Reshaping a nanobody against a PadR regulator

A phenylalanine on a strand, with acidic residues nearby, marks this site on the bacterial regulatory protein PadR, a PadR family transcriptional regulator. The binder is a 123-residue nanobody. All structures and outcomes here come from computation, not experiment.

Target sequence: MSLRSQLLKGILEGCILAIISRNAVYGYELSVKLQEYGLTVSEGSIYPILLRLQKEKLIRGEMKKSPSGPNRKYYFLTEEGAQALEDFQKNWEEIKPPVDSLLRKETDHAQERNDQVE

Starting binder: AVQLQASGGGFVQPGGSLRLSCAASGFTFSDYAMGWFRQAPGKEREFVSAIFRRGDITYYADSVKGRFTISRDNSKNTVYLQMNSLRAEDTATYYCAAGSRFEDIFDGEPKYWGQGTQVTVSS

Folding the sequences together gives this model.
Amino acid sequence: MSLRSQLLKGILEGCILAIISRNAVYGYELSVKLQEYGLTVSEGSIYPILLRLQKEKLIRGEMKKSPSGPNRKYYFLTEEGAQALEDFQKNWEEIKPPVDSLLRKETDHAQERNDQVE
Amino acid sequence: AVQLQASGGGFVQPGGSLRLSCAASGFTFSDYAMGWFRQAPGKEREFVSAIFRRGDITYYADSVKGRFTISRDNSKNTVYLQMNSLRAEDTATYYCAAGSRFEDIFDGEPKYWGQGTQVTVSS
Repeated sequence: MSLRSQLLKGILEGCILAIISRNAVYGYELSVKLQEYGLTVSEGSIYPILLRLQKEKLIRGEMKKSPSGPNRKYYFLTEEGAQALEDFQKNWEEIKPPVDSLLRKETDHAQERNDQVE
Repeated sequence: AVQLQASGGGFVQPGGSLRLSCAASGFTFSDYAMGWFRQAPGKEREFVSAIFRRGDITYYADSVKGRFTISRDNSKNTVYLQMNSLRAEDTATYYCAAGSRFEDIFDGEPKYWGQGTQVTVSS
């Protein structure tokens, strides 16, 4: 498992919940939609997460007739999934700034000095 | 008594627009997810759209995505369906529905159904 994959492991669940909150989606569409946000992951990384989210009753899958082909399984959030997404958003907003501060490069550090100016 | 009163249907040419409204009474509207279904003659009732109680999450059937927009105004106890780029296959009776859980709406088992409003799309 790459370092990038390990870093994503803790956040990918919330990102998948966020995508599902905007539209009901197939599992294989998730890799394309994540890539549109700059988060390239394999379907092999996504399906175990979908299984866990379903087991935890945070998402639910339904078979639907697709206009472009055979019936396909779509996912949508449950009420519990909507709450989990909200909780993830709050936690992310608390965690991201201090991590960014610890990891910033010298050019980013100049931006913090300028916060006092205007 | 619980009432879901849908209105705004009518006759429209292909490519036209309609806005459906569903006024609710007899329950705490802001605690309920709301949905729209439709049924054409000789067909099963099918899901069109649903909206979570706070209005922050919406879902659409593939056949209407990009053309229809669901919204709600909890201060007016009303859910809306804006229907743009209407097509002949959108012809149906449209029903609003309420469920205490979104899942019940998506399963086609909402707690309350409205009477429906007719939408007819023809040239």

Each round makes replacements in the working design, meaning the best binder so far, and only improvements are carried forward.

Round 1. Problem: Does p.Phe52Leu bind better or worse than the starting design? Solution: Far worse, by prediction. The binder's Phe52, in CDR2, rests against target Thr78, Glu79 and Ala82. With leucine, no reliable complex emerges, suggesting that this design needs the ring's broad surface.

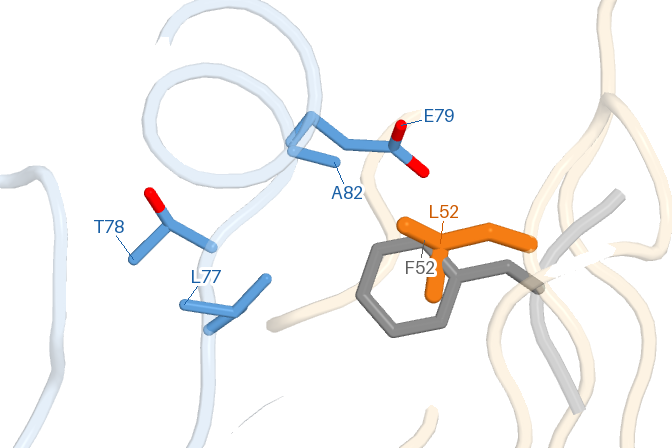
Close-up of p.Phe52Leu, with the old side chain gray, the new one orange, and target Leu77, Thr78, Glu79 and Ala82 blue. Only one of the repeated predictions is pictured each time, with dashes for its possible hydrogen bonds; the text counts only contacts that most of the models share.

Round 2. Problem: Is binding preserved with p.Tyr59Trp? Solution: No, predicted binding is reduced. Tyr59 in CDR2 hydrogen-bonds to the target backbone at Ile20 and Leu77 and lies against Asn23, Ala24 and Phe76. Tryptophan still meets Asn23 and Phe76, but both bonds vanish and the binder shifts, probably because a larger ring cannot substitute for the hydroxyl.

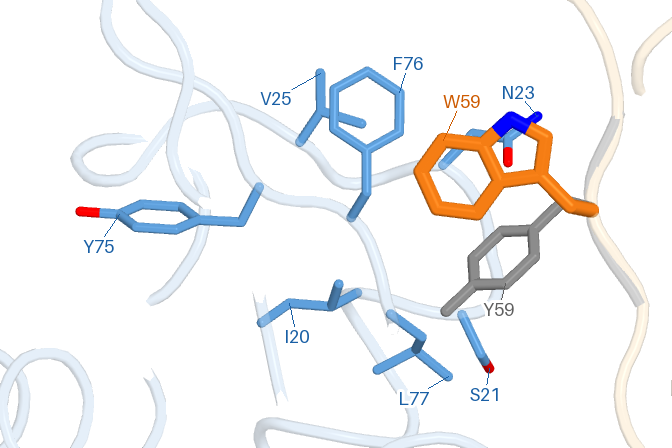
Replacement p.Tyr59Trp near target Ile20, Asn23, Phe76 and Leu77, with the old binder overlaid on the new pose.

Round 3. Problem: If p.Ser100Asp were the only difference, would binding remain the same? Solution: Yes, it is expected to stay about level. Neither residue at this CDR3 position touches the target consistently, so the added charge apparently matters little. Serine stays.

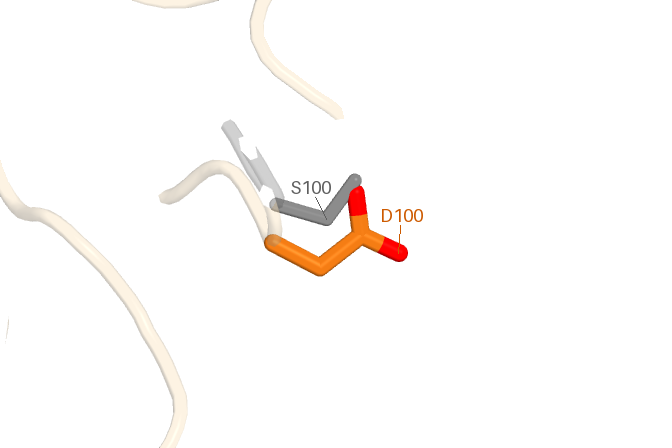
Replacement p.Ser100Asp, with no target residue near enough to draw.

Round 4. Problem: Does p.Thr58Ala do anything to binding? Solution: Yes, it strengthens predicted binding. Both residues at this CDR2 position merely graze target Ser21 and Arg22, so the contacts do not explain the gain. Ala58 joins the working design.

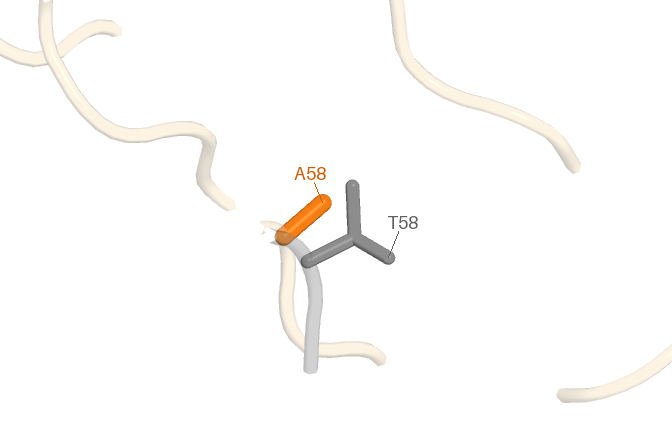
Replacement p.Thr58Ala, with no target residue close enough to show.

Round 5. Problem: What is the effect of p.Tyr59Phe + p.Arg101Asn + p.Phe106Val on binding? Solution: Strongly negative in the model, which finds no dependable pose. The binder loses the Tyr59 hydroxyl and, in CDR3, both Arg101's salt bridge to target Glu80 and Phe106's ring against target Tyr74 and Phe76. Any of these losses could contribute.

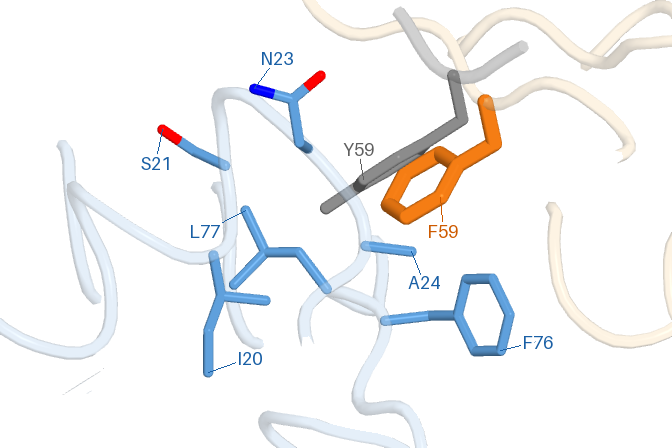
Replacement p.Tyr59Phe beside target Ile20, Asn23, Phe76 and Leu77.

Round 6. Problem: True or false: p.Arg54Gln + p.Glu103Asp binds less tightly than the working design? Solution: True, much less tightly by prediction, with no trustworthy pose. Glutamine cannot keep the salt bridge from CDR2's Arg54 to target Glu86. In CDR3, Glu103 touches target Thr78 and hydrogen-bonds to the Glu79 backbone, which the shorter aspartate may not reach.

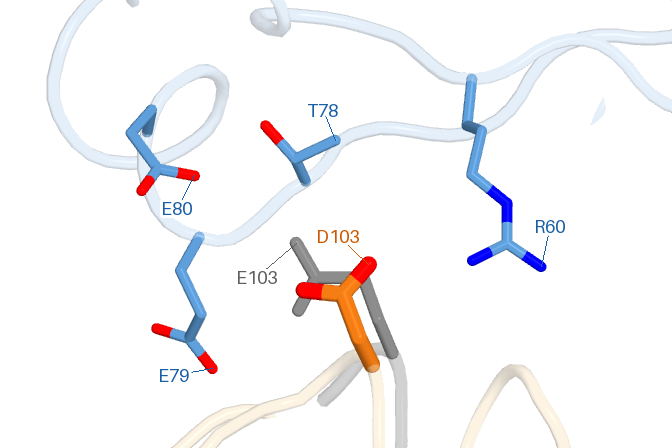
Replacement p.Glu103Asp overlaid on the earlier pose, near target Arg60, Thr78, Glu79 and Glu80.

Round 7. Problem: Would p.Tyr59Asp + p.Phe106His bind better or worse? Solution: Far worse; predicted binding drops and the binder's placement becomes uncertain. Both original rings lie against target Phe76. A short acid and a smaller, polar ring probably cover that hydrophobic surface poorly.

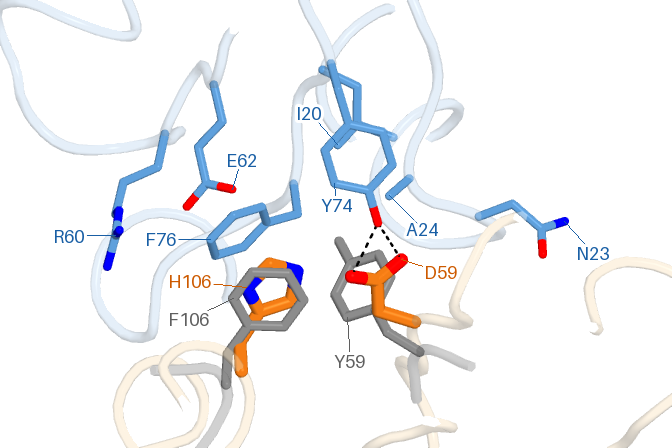
Replacements p.Tyr59Asp + p.Phe106His around target Ala24, Tyr74 and Phe76.

Round 8. Problem: Is binding preserved with p.Tyr59Met + p.Glu103His? Solution: No, it is greatly reduced in the prediction, which yields no convincing complex. Methionine cannot reproduce Tyr59's hydroxyl bonds, and histidine may lose Glu103's bond to the target backbone. Removing an acid near target Glu79 and Glu80 evidently does not compensate.

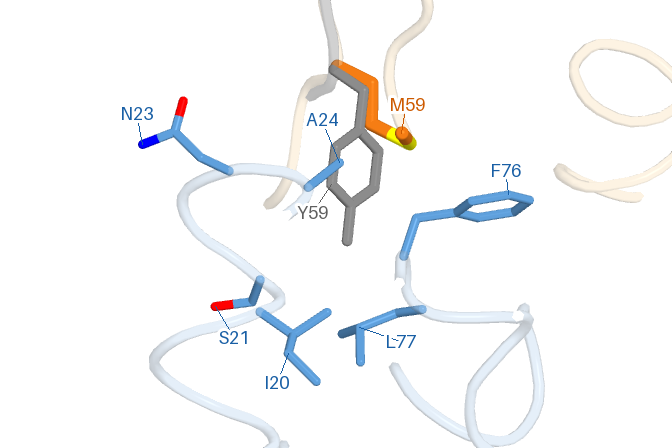
Replacement p.Tyr59Met overlaid on the earlier pose, near target Ile20, Phe76 and Leu77.

Round 9. Problem: With only p.Ala33Gly + p.Tyr59Asn + p.Arg101Asn changed, would binding remain the same? Solution: No, it is expected to fall sharply, leaving no reliable pose. Ala33 in CDR1 only brushes target Glu79. Losing the binder's Tyr59 contacts and Arg101 salt bridge seems a likelier cause, though glycine could also loosen its loop.

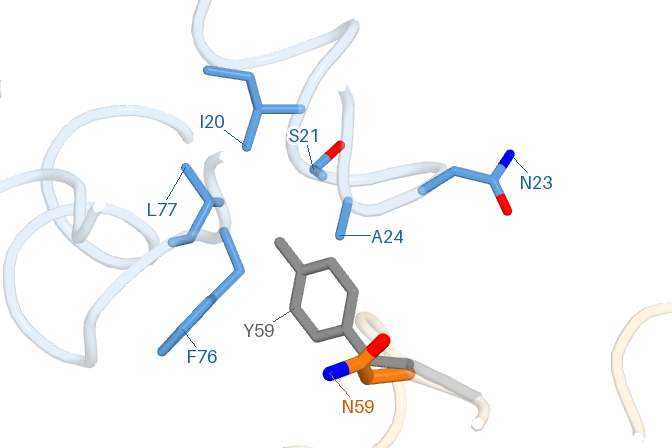
Replacement p.Tyr59Asn overlaid on the earlier pose, beside target Ile20, Asn23, Phe76 and Leu77.

Round 10. Problem: Does p.Phe102Ile + p.Phe106Trp affect binding at all? Solution: Yes, modelled binding strengthens. In CDR3, position 102 trades target Phe76 for Thr78 and keeps its backbone bond to Glu79. Trp106 meets target Tyr74 and Phe76 as phenylalanine does, perhaps covering them more fully, while binder Glu103 loses its hydrogen bond. Neither replacement earns sole credit, and both are kept.

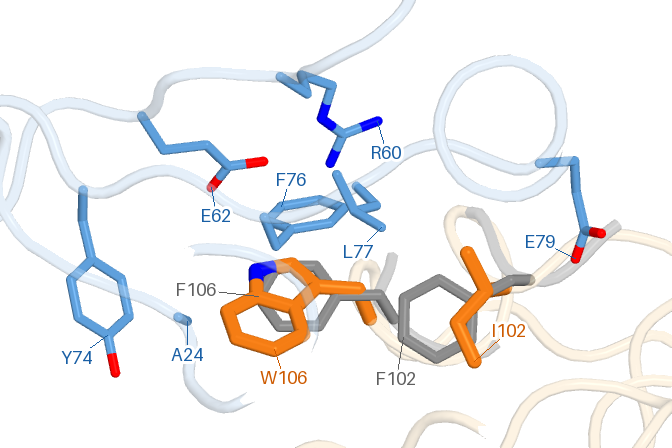
Replacements p.Phe102Ile + p.Phe106Trp near target Tyr74, Phe76 and Glu79.

Round 11. Problem: What does p.Phe52Leu + p.Arg53Ala do to predicted binding? Solution: Weakens it. The binder's Phe52 now spans target Leu77, Thr78, Glu79 and Ala82, whereas leucine reaches only Glu79. Ala53 exchanges a salt bridge to that glutamate for a backbone hydrogen bond, and binder Ile102 loses its own bond there. New packing elsewhere apparently falls short.

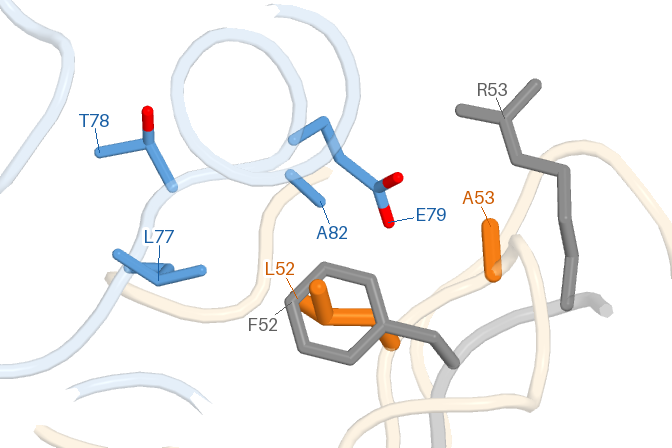
Replacements p.Phe52Leu + p.Arg53Ala beside target Leu77, Thr78, Glu79 and Ala82.

Round 12. Problem: True or false: p.Phe52Asn + p.Arg53Lys + p.Ile57Lys binds less tightly than the working design? Solution: True; computed binding is far weaker, with no credible pose. Lys53 conserves charge, but polar residues displace two hydrophobic CDR2 side chains, Phe52 and Ile57. That probably spoils their packing around target Ala82, and Ile57's against target Ser21.

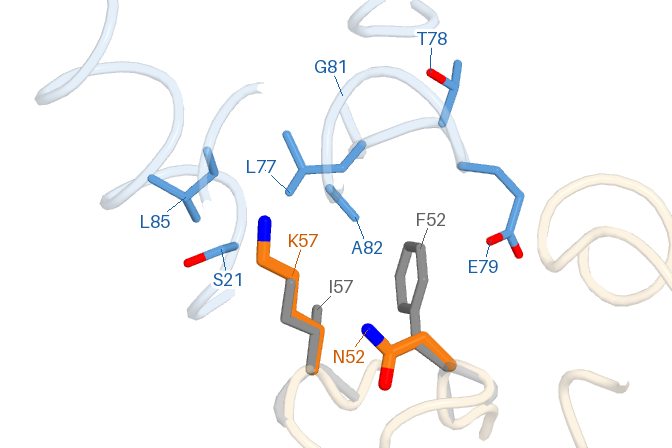
Replacements p.Phe52Asn + p.Ile57Lys overlaid on the earlier pose, near target Ser21, Glu79 and Ala82.

Round 13. Problem: Does p.Phe52Leu + p.Arg53Ala + p.Asp107Asn bind better or worse? Solution: Better; predicted binding improves. Asp107 in CDR3 pairs with target Arg60 but sits near acidic Glu62, whereas neutral asparagine touches Glu62 and hydrogen-bonds to it. Leu52 covers less than phenylalanine and binder Arg101 loses its salt bridge, but the backbones of Ala53 and Arg54 now bond to target Glu79. Only Asn107 separates this variant from round 11, so it makes the difference in this setting, plausibly by relieving repulsion. All three replacements are carried forward.

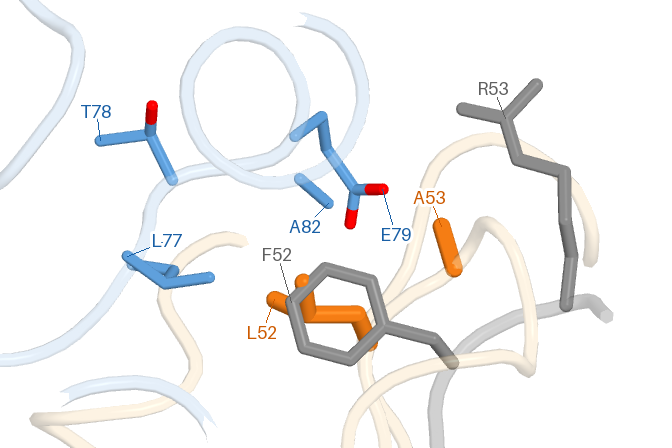
Replacements p.Phe52Leu + p.Arg53Ala with target Leu77, Thr78, Glu79 and Ala82.

Round 14. Problem: Is binding preserved with p.Ala53Lys + p.Ala58Gln? Solution: No, it is predicted to be much reduced. Lys53 keeps the backbone bond to target Glu79 and leans on that residue, while binder Arg54 loses its hold there and its packing against target Gln83. Lysine may crowd its neighbour. Gln58 scarcely meets the target but could contribute, since that position matters in round 4.

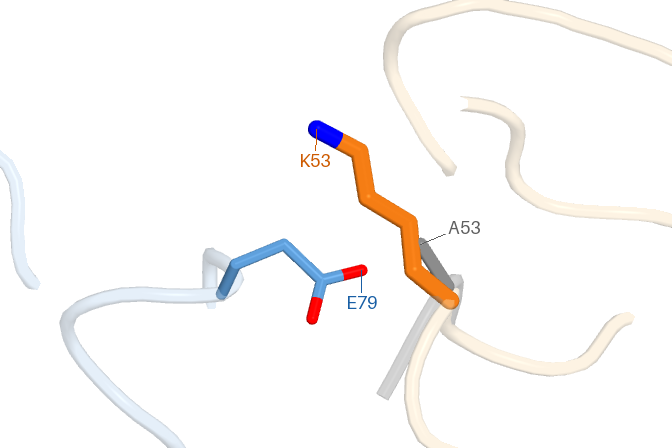
Replacement p.Ala53Lys next to target Glu79.

Round 15. Problem: Would binding remain the same with p.Ala53Val + p.Gly99Ser + p.Trp106Phe? Solution: No, a steep decrease is expected. The binder's Trp106 now spans target Ala24, Glu62, Lys64, Tyr74 and Phe76, and phenylalanine retains only Phe76. Val53, like lysine, presses on target Glu79 as binder Arg54 lets go of it. Position 99 in CDR3 makes no lasting contact either way.

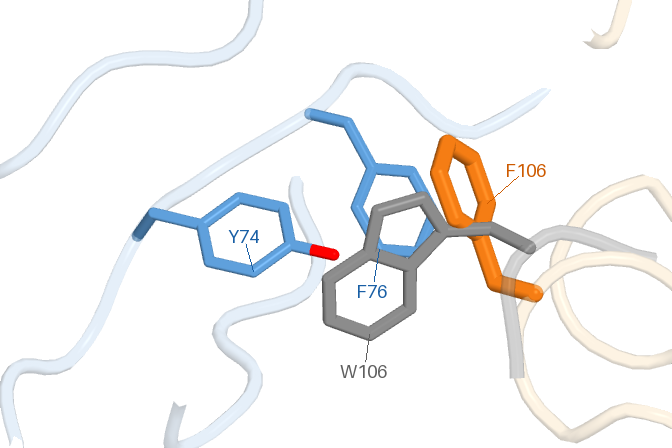
Replacement p.Trp106Phe near target Tyr74 and Phe76, with the old binder overlaid on the new pose.

Round 16. Problem: Does p.Trp106Phe alone do anything to binding? Solution: Yes, it weakens modelled binding. The smaller ring keeps target Tyr74 and Phe76 but gives up Ala24, Glu62 and Lys64, suggesting that tryptophan's reach matters. The drop is milder than in round 15, which implicates the other replacements there too.

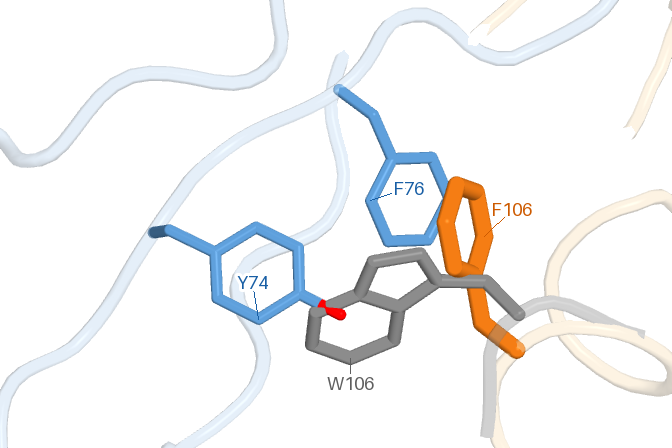
Replacement p.Trp106Phe beside target Tyr74 and Phe76, with the old binder superimposed on the new pose.

Round 17. Problem: What is the effect of p.Arg54Ser + p.Trp106Phe on binding? Solution: Strongly negative, as computed. The binder's Arg54 runs along target Glu79, Ala82 and Gln83, hydrogen-bonding to Gln83 and forming a salt bridge with Glu86. Serine bonds only to Glu79, and Phe106 again covers less than tryptophan. The larger fall than in round 16 points to the loss of arginine's length and charge.

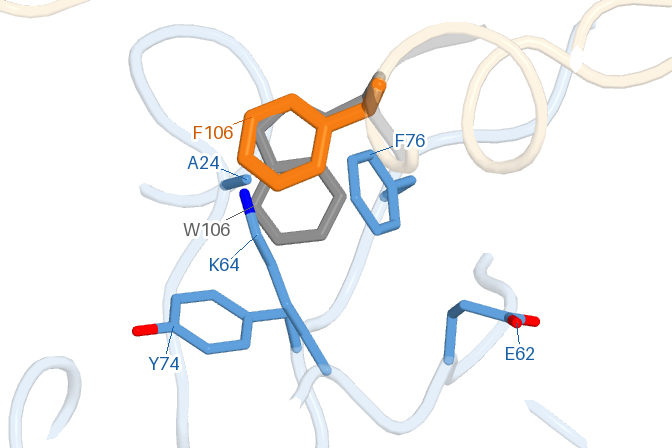
Replacement p.Trp106Phe among target Ala24, Glu62, Lys64, Tyr74 and Phe76.

The best design overall comes from round 13 and carries p.Phe52Leu + p.Arg53Ala + p.Thr58Ala + p.Phe102Ile + p.Phe106Trp + p.Asp107Asn. It is predicted to bind far better than the start, with a confidently modelled interface.

Final binder: AVQLQASGGGFVQPGGSLRLSCAASGFTFSDYAMGWFRQAPGKEREFVSAILARGDIAYYADSVKGRFTISRDNSKNTVYLQMNSLRAEDTATYYCAAGSRIEDIWNGEPKYWGQGTQVTVSS

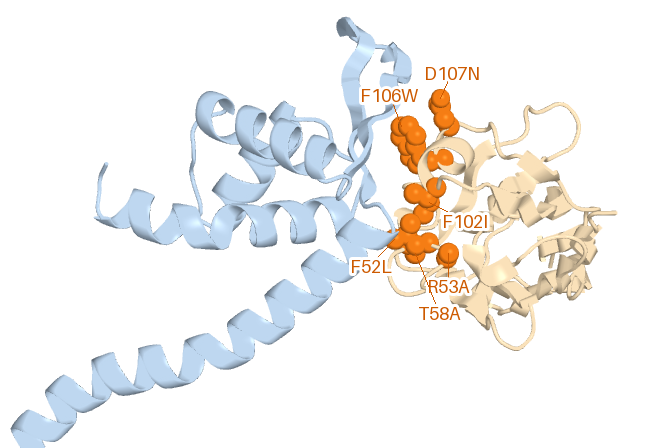
The final complex, with the target pale blue, the binder pale orange, and side chains that differ from the start as orange spheres.

What does this target want from a binder? The predictions favor aromatic cover around target Phe76: tyrosine at binder position 59, whose hydroxyl can reach the target backbone, and a broad tryptophan at 106. Along the target helix from Glu79 to Glu86, they favor a long, positive arginine at binder position 54, with a small alanine beside it at 53. They also prefer neutral asparagine to aspartate at 107, facing target Glu62, and alanine at 58 for reasons the contacts leave unclear.

Binder positions 52, 57 and 102 supply hydrophobic packing, and Glu103 ends up paired with target Arg60, though of these only 52 is changed alone. Leucine there depends on context, appearing in an improved design only alongside Ala53 and Asn107. The predictions argue against replacing Tyr59 or shrinking positions 54 and 106. Less certainly, since the evidence comes from combined replacements, they discourage enlarging Ala53 or putting polar residues at 52 and 57.